# Designing an antibody against a carboxymuconolactone decarboxylase family protein

The target is a carboxymuconolactone decarboxylase family protein from Nonomuraea africana.

Target sequence: MFGGRPPVEQIALLVAQENGCTYCVSAHTLRGSRMGLTAEELLRTRAAQDDDVHVGAVLALTQAIVRTAGRVDSAALATARAAGVTDEEVAEIVAHIALNTLSNYFSHVAEPDLDFPEVSA

Starting antibody Fv, with heavy and light chains each numbered sequentially: VH: QVQLVQSGGGVVQPRRSLRLSCAASGFTFSKYEMHWVRQAPGKGLEWVAVIDDDGEYQYYADSVKGRFTVSRDNSKNTLYLQMNSLRAEDTSVYYCAREYKDELGLLLTIGVFDTWGQGTLVTVSS VL: QPVLTQPPSASGSPGQRVTISCSGSSSDTGDLRVNWYQQLPGTAPKLLIYSNKFRHSGVPDRFSGSKSGTSASLAISGLQSEDEAVYYCAAMDLNLKEAVVFGGGTKLTVL

Predicted structure:
């Protein structure tokens, strides 16, 4: 399990970037900034990078999973494992991708085109 | 019922200090981010500060950075605002506000304040 | 510094429909997600609408929100005397200097 809030927020920001949810990118950038991430660190996160070797590997694997719909090649998994990404962390990364993709897709569907049913009080 | 009850206001001289309190009831306080918003007499609303649900992170408007500190005590369901080095321009009604959170945690509801305290007047005058 | 611009005043007669606009000064206003608050005289603000169009629980359906291009609107149909209040829009600060930015408020008079 991830030990701190910044890595979880960094995954959320990267998933929003990969899914093209501009509002979600802005929201997660704001939250990351509140957690003490600098503008430079947040920009690196959107590029699946971090100067911490472990966090960088988490983000690189996150990006690979999103871009391949989970069909990550063995080289990407080996690279993550060499940087200390555990099987538990891989499962947690997949869970965060799913949660954030749901949030990103709901944001897209709800924003431009939804006709919500009329609700009588 | 969800309720925020404020206390601690008053009239103070410039460069003095005050602490505002905001007591929460009717909800799980420790699950919610909390904000302070102020309103100068006859003026509009101005965001002041936010503190996250476990109190680890705080963020401030530029106008109050270095002078104001937001804090919370989750065991007492209470939000605080410590106001130091007060200036005349800090004269306002101060509101505490709860940031909305949907049941599933799927919505990004930044700045959605679904519950407000009654407001506390702080007057800074010589 | 992001600014949310509202008209300083609006008016209508009972039963009419009134709209109040809120626009951002940011160049990428496609991300505009606006919350609307009602402040009755002498009281705290009350949430009406969040994320442009979702009514908060207990808000009558004669209050509605929408977004068109670079601006958001609050519409009040079937205007009643008790709707006389100041209405504020608010949004996430896209410049990341503050968490939330408020519009200047629109004073609605019911004639």
């Amino acid at each position: 399990m991830f030990g701190g809030r910044p890595p979880v927020e960094q995954i959320a920001l990267l998933v929003a970037q990969e899914n093209g949810c501009t509002y979600c990118v802005s929201a997660h950038t704001l939250r990351g900034s509140r957690m003490g991430l600098t503008a430079e660190e947040l920009l690196r996160t959107r590029a699946a990078q971090d100067d911490d070797v472990h966090v960088g590997a988490v983000l690189a694997l996150t990006q690979a999973i999103v871009r391949t719909a989970g069909r990550v090649d063995s080289a990407a998994l080996a690279t993550a494992r060499a940087a200390g990404v555990t099987d538990e962390e891989v499962a947690e990364i997949v869970a965060h991708i799913a949660l954030n993709t749901l949030s990103n897709y709901f944001s897209h569907v709800a924003e431009p085109d939804l006709d919500f049913p009329e609700v009588s009080a | 019922q969800v309720q925020l009850v404020q206390s601690g206001g008053g009239v103070v001289q410039p460069r003095r200090s005050l602490r505002l309190s905001c007591a929460a009831s009717g909800f799980t306080f420790s699950k919610y981010e909390m904000h302070w918003v102020r309103q100068a007499p006859g003026k509009g609303l101005e965001w002041v500060a936010v503190i996250d649900d476990d109190g680890e992170y705080q963020y401030y408007a530029d106008s109050v950075k270095g002078r104001f500190t937001v804090s919370r005590d989750n065991s007492k369901n209470t939000l605080y605002l410590q106001m130091n080095s007060l200036r005349a321009e800090d004269t306002s009604v101060y509101y505490c506000a709860r940031e909305y959170k949907d049941e599933l945690g799927l919505l990004l509801t930044i700045g959605v304040f679904d519950t407000w305290g009654q407001g506390t007047l702080v007057t800074v005058s010589s | 510094q992001p600014v949310l611009t509202q008209p300083p005043s609006a008016s209508g007669s009972p039963g009419q429909r009134v709209t109040i606009s809120c626009s951002g000064s940011s160049s990428d206003t496609g991300d505009l997600r606006v919350n609307w608050y009602q402040q009755l005289p002498g009281t705290a603000p009350k949430l009406l609408i969040y994320s442009n169009k979702f009514r908060h629980s207990g808000v009558p359906d004669r209050f509605s929100g929408s977004k068109s291009g670079t601006s958001a609107s609050l519409a009040i149909s079937g205007l009643q005397s008790e709707d006389e209040a100041v209405y504020y829009c608010a949004a996430m600060d896209l410049n990341l200097k503050e968490a939330v930015v408020f519009g200047g408020g629109t004073k609605l008079t019911v004639l």

All structures and binding effects described here are computed predictions, not measurements.

## Heavy CDR2 and the target's Arg5

The first trial evaluates heavy Asp54 to His, which is predicted to help binding. Both side chains only graze the target's Arg5, so their direct contacts explain little. Nearby, however, heavy Glu56 gains a salt bridge with Arg5, while light Lys67 loses one with the target's Glu111. Removing one negative charge from this very acidic loop may let another settle against the arginine. His54 joins the working design.

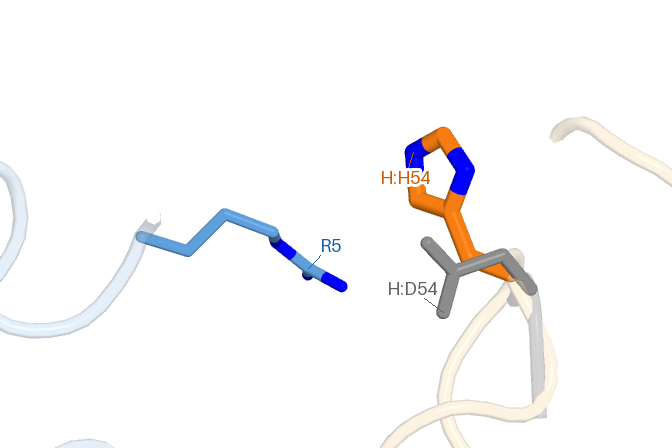
Heavy Asp54 to His beside the target's Arg5, with the old side chain in gray, the new one in orange and target residues in blue. Each close-up shows one of several predicted models, with close polar atoms joined by dashes; the text counts only contacts that most of the models share.

For heavy Asp52 to Tyr, the predicted consequence is much weaker binding. The aspartate forms a salt bridge with the target's Arg5. Tyrosine instead lies against Arg5, Arg31, Arg34 and Met35 and hydrogen-bonds to the Arg31 backbone, while heavy Glu33 gains a salt bridge with Arg31. Among so many arginines, a small negative side chain seems to be worth more than a broad neutral one. Asp52 stays.

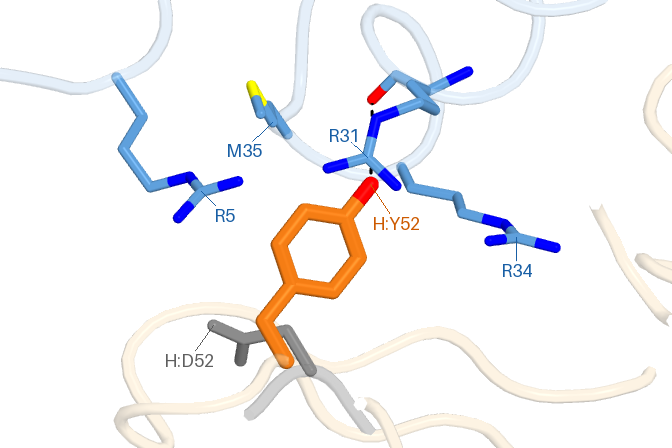
Heavy Asp52 to Tyr, shown with the target's Arg5, Arg31, Arg34 and Met35.

What heavy Glu56 to Phe does to modelled binding is weaken it sharply. The salt bridge with the target's Arg5 gives way to a ring resting on the same arginine. Farther off, heavy Leu108 loses its backbone hydrogen bond to the target's Tyr23. Aromatic rings can pair well with arginine, but this one appears to be a poor substitute for an opposite charge, and it is dropped.

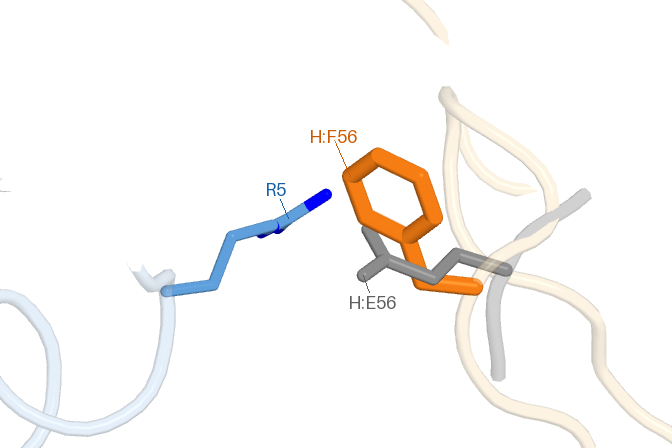
Heavy Glu56 to Phe next to the target's Arg5.

The next trial tests heavy Glu56 to Gln, which is predicted to hurt binding. Glutamine has nearly the shape of glutamate but no charge, and it only brushes the target's Arg5 where glutamate makes a salt bridge. With both neutral replacements faring worse, the charge itself is probably what counts. The working design keeps Glu56.

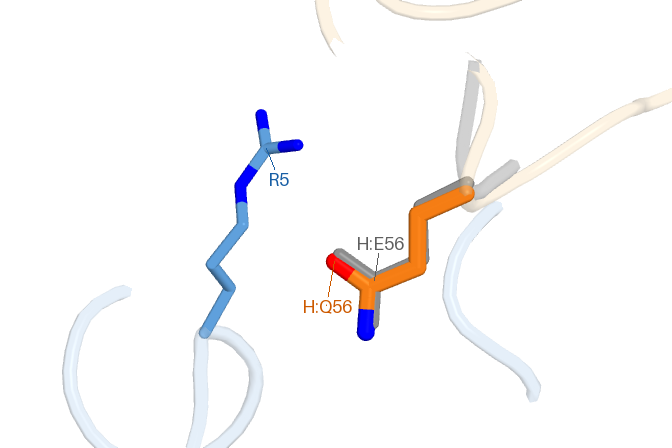
Heavy Glu56 to Gln next to the target's Arg5.

## The tip of heavy CDR3

The expected consequence of heavy Leu106 to Phe is weaker binding. Leucine sits against the target's Leu102 and makes a backbone hydrogen bond to its Ser103. Phenylalanine keeps the Leu102 contact, but that hydrogen bond disappears, as does the one from heavy Leu108 to the target's Tyr23. The larger, stiffer side chain may nudge the loop out of place without gaining anything in return. Leu106 is retained.

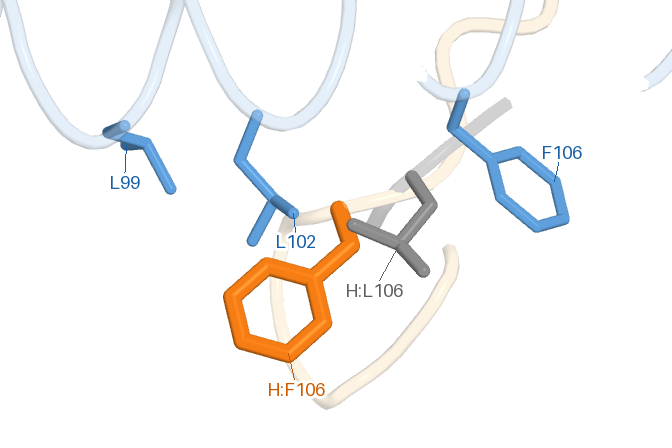
Heavy Leu106 to Phe, shown with the target's Leu99, Leu102 and Phe106.

## The CDR2 loops of both chains

In the model, what heavy Tyr57 to His does to binding is weaken it greatly. Tyrosine rests on the target's Arg5 and Met35. Histidine leaves Arg5 to touch Arg34, Met35 and Gly36, with a hydrogen bond to the Met35 backbone. Heavy Glu99 gains a salt bridge with the target's Arg34 and heavy Ile110 meets its Leu30, but heavy Glu56 loses its bridge to Arg5. The looser hold on Arg5 probably outweighs the gains, and Tyr57 stays.

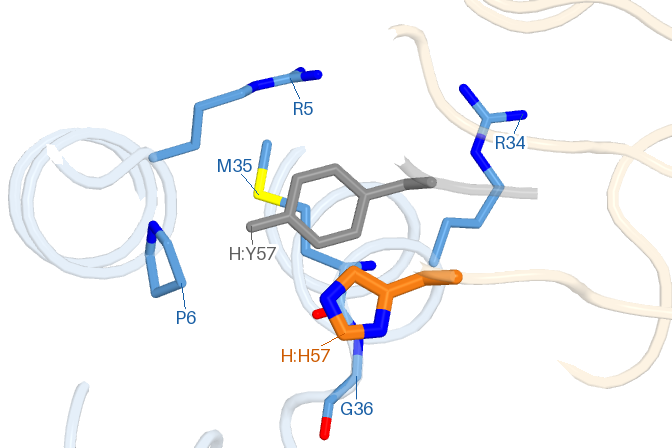
Heavy Tyr57 to His among the target's Arg5, Pro6, Arg34, Met35 and Gly36.

Over on the light chain, a trial evaluates Lys53 to Ile, which is predicted to hurt binding badly. Lysine hydrogen-bonds to the backbone of the target's Ala110, at the end of a helix. Isoleucine trades that bond for contact with the target's Pro112, and light Phe54 comes to rest on Ala110. Helix ends expose carbonyl oxygens that welcome a positive hydrogen-bond donor, which may explain why hydrophobic contact does not compensate. Lys53 is kept.

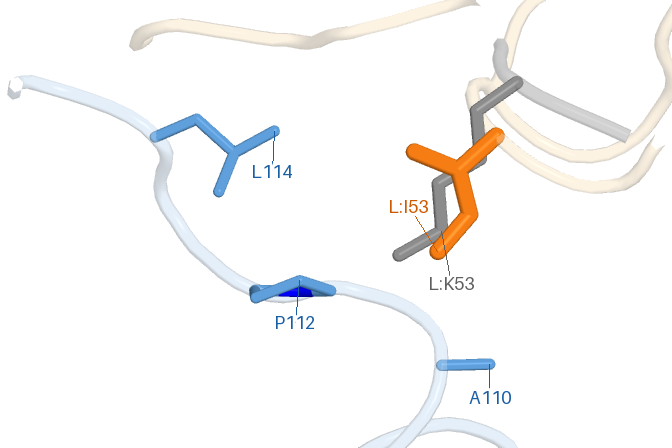
Light Lys53 to Ile near the target's Ala110, Pro112 and Leu114.

## The heavy loops around the target's Arg31 and Arg34

The predicted consequence of heavy Gly111 to Asp is stronger binding. This CDR3 glycine has no consistent contact with the target, whereas aspartate forms a salt bridge with its Arg34. Heavy Thr109 also gains a backbone hydrogen bond to the target's Arg31, and heavy Ile110 settles against its Leu30.

In exchange, heavy Glu33 gives up its own bridge to Arg34, and heavy Leu106 and Leu108 lose their backbone hydrogen bonds to the target's Ser103 and Tyr23. The likely benefit is a well-placed charge at a previously idle position, perhaps helped by a less flexible loop. Asp111 is carried forward alongside His54.

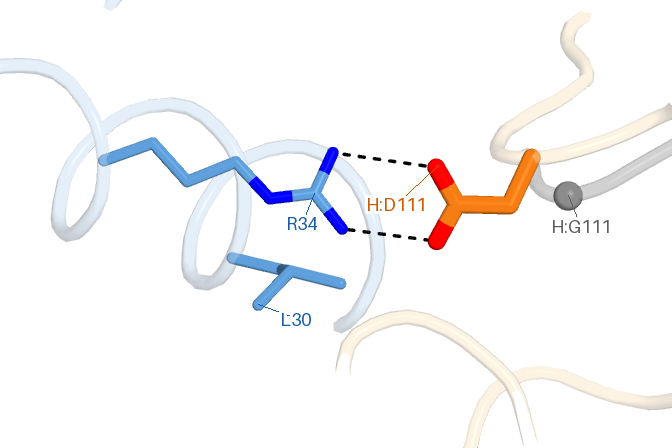
Heavy Gly111 to Asp, shown with the target's Leu30 and Arg34.

Back in CDR2, what heavy Tyr57 to Leu is expected to do to binding is weaken it severely. In the current working design, the tyrosine spans the target's Arg5, Arg34 and Met35, but leucine reaches only Met35. Heavy His54, which by now lies against Arg5 and hydrogen-bonds to it, loses both interactions. Like histidine before it, leucine lets go of Arg5 and disturbs a neighbor, suggesting that the large ring helps organize this patch. Tyr57 remains.

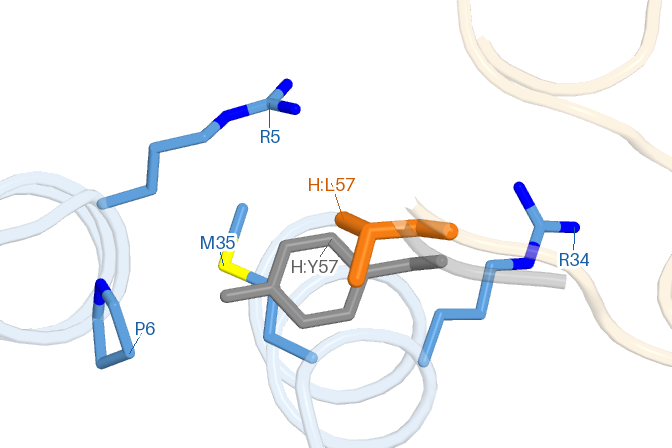
Heavy Tyr57 to Leu among the target's Arg5, Pro6, Arg34 and Met35.

## Along heavy CDR3

Another trial evaluates heavy Leu106 to Gln, which neither helps nor hurts predicted binding. Leucine now nestles against the target's Leu102 and Phe106, while glutamine only skims those two and Ser103. Close hydrophobic contact therefore seems dispensable here, and the earlier trouble with phenylalanine more likely reflects its bulk or shape. With nothing gained, the working design keeps leucine.

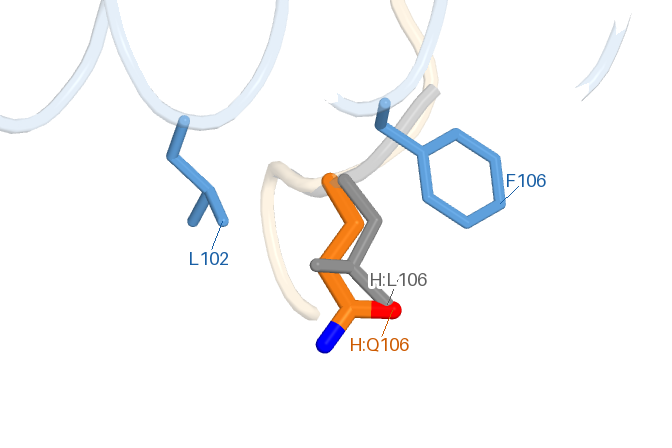
Heavy Leu106 to Gln beside the target's Leu102 and Phe106.

For heavy Thr109 to Tyr, the computed consequence is weaker binding. The threonine's backbone hydrogen bond to the target's Arg31 is lost, and tyrosine makes only glancing contact with Arg31 and Tyr23. Heavy Tyr57 does pick up the target's Pro6. Since the lost bond comes from the main chain, the compact threonine may matter mostly for the loop shape it allows. Thr109 stays.

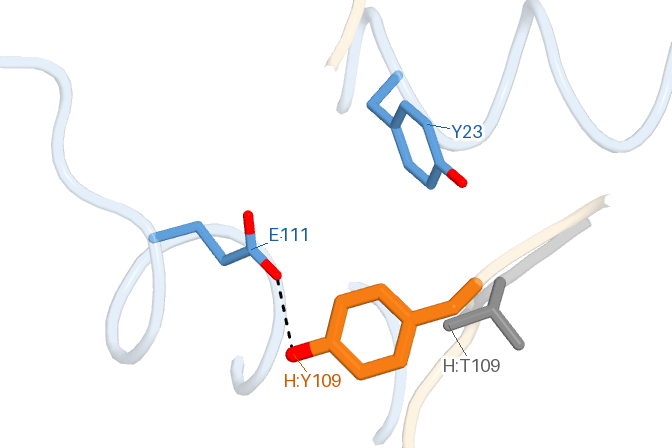
Heavy Thr109 to Tyr, shown with the target's Tyr23 and Glu111.

## Light CDR1 and CDR3

What light Gly30 to Ser does to predicted binding is leave it about as is. Glycine in this CDR1 position grazes the target's Glu111, and serine grazes its Thr22 instead. Neither makes a firm interaction, as might be expected of small residues at the rim of an interface. The replacement is not adopted.

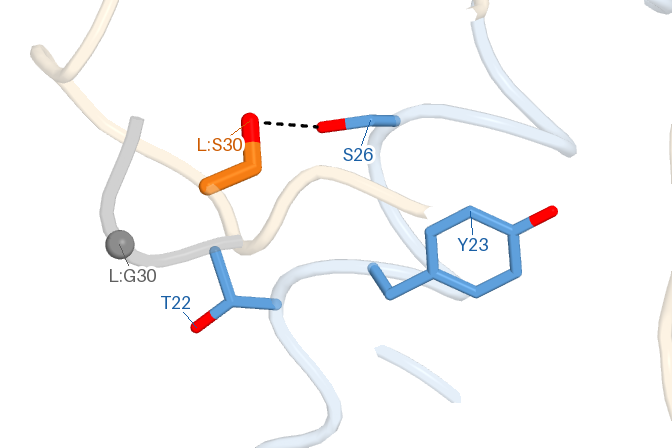
Light Gly30 to Ser near the target's Thr22, Tyr23 and Ser26, with the old binder laid onto the new pose.

In CDR3, a trial tests light Leu94 to Arg, which makes no clear difference to modelled binding. Leucine has only a faint contact with the target's Ser26, and arginine finds no lasting partner. Its flexible, charged side chain can presumably stay in solvent at little cost. Leu94 remains in place.

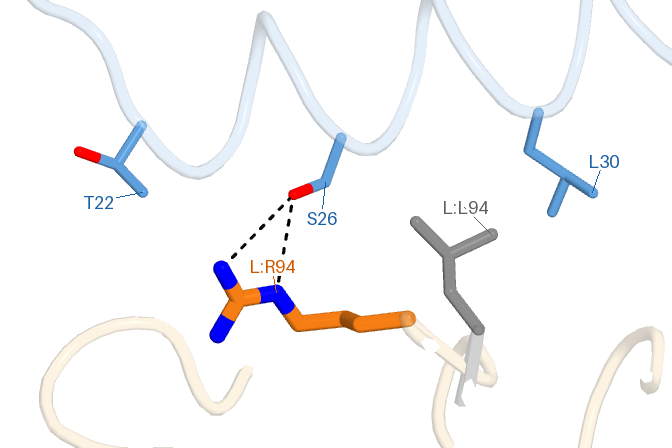
Light Leu94 to Arg near the target's Thr22, Ser26 and Leu30.

The predicted consequence of light Leu94 to Tyr is weaker binding. Where leucine just brushes the target's Ser26, tyrosine presses against Leu30, Phe116 and Pro117 and hydrogen-bonds to the Asp115 backbone. But the antibody shifts on the target, so that light Asp31 no longer touches the target's Thr22 and light Lys53 loses a hydrogen bond to its Pro112 backbone. Given that arginine is tolerated, the cost probably lies in the shift that accompanies the ring's new contacts. This replacement is set aside.

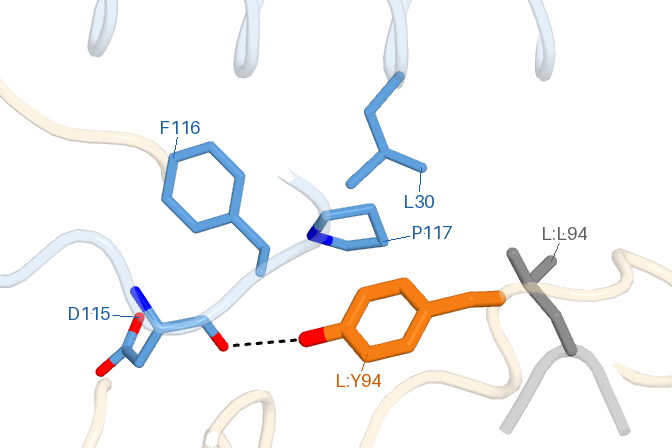
Light Leu94 to Tyr with the target's Leu30, Asp115, Phe116 and Pro117, the old binder laid onto the new pose.

## The whole interface

The best design carries two replacements, heavy Asp54 to His and heavy Gly111 to Asp. It is predicted to bind far better than the starting antibody, and its interface is modelled with confidence.

Final sequence: VH: QVQLVQSGGGVVQPRRSLRLSCAASGFTFSKYEMHWVRQAPGKGLEWVAVIDDHGEYQYYADSVKGRFTVSRDNSKNTLYLQMNSLRAEDTSVYYCAREYKDELGLLLTIDVFDTWGQGTLVTVSS VL: QPVLTQPPSASGSPGQRVTISCSGSSSDTGDLRVNWYQQLPGTAPKLLIYSNKFRHSGVPDRFSGSKSGTSASLAISGLQSEDEAVYYCAAMDLNLKEAVVFGGGTKLTVL

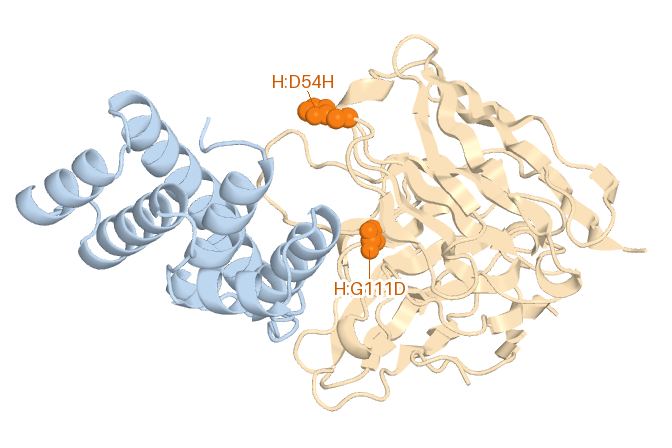
The final complex, with the target in pale blue, the binder in pale orange and the side chains that differ from the start as orange spheres.

The predictions favor well-placed negative charges facing the target's arginines. Heavy Asp52, Asp53 and Glu56 pair with Arg5, heavy Glu99 with Arg31, and heavy Asp111 with Arg34. More acid is not always better, since histidine is preferred to aspartate at heavy 54. The same patch favors tyrosine at heavy 57, spanning the target's Arg5, Arg34 and Met35, and the compact threonine at heavy 109.

Hydrophobic contact comes from heavy Leu107 on the target's Phe106, and from heavy Leu108, heavy Ile110 and light Met92 along the target helix from Tyr23 to Arg31, though these positions go untested. On the light chain, Arg33 pairs with the target's Glu111, and position 53 favors lysine, which can donate hydrogen bonds to the target backbone at Ala110 and Pro112.

There is some latitude for glutamine at heavy 106, serine at light 30 and arginine at light 94. The predictions argue against removing the charge at heavy 52 or 56, shrinking heavy Tyr57, or making light 53 hydrophobic. They also disfavor the aromatic rings tried at heavy 52, 56, 106 and 109 and light 94, even where a ring touches more of the target.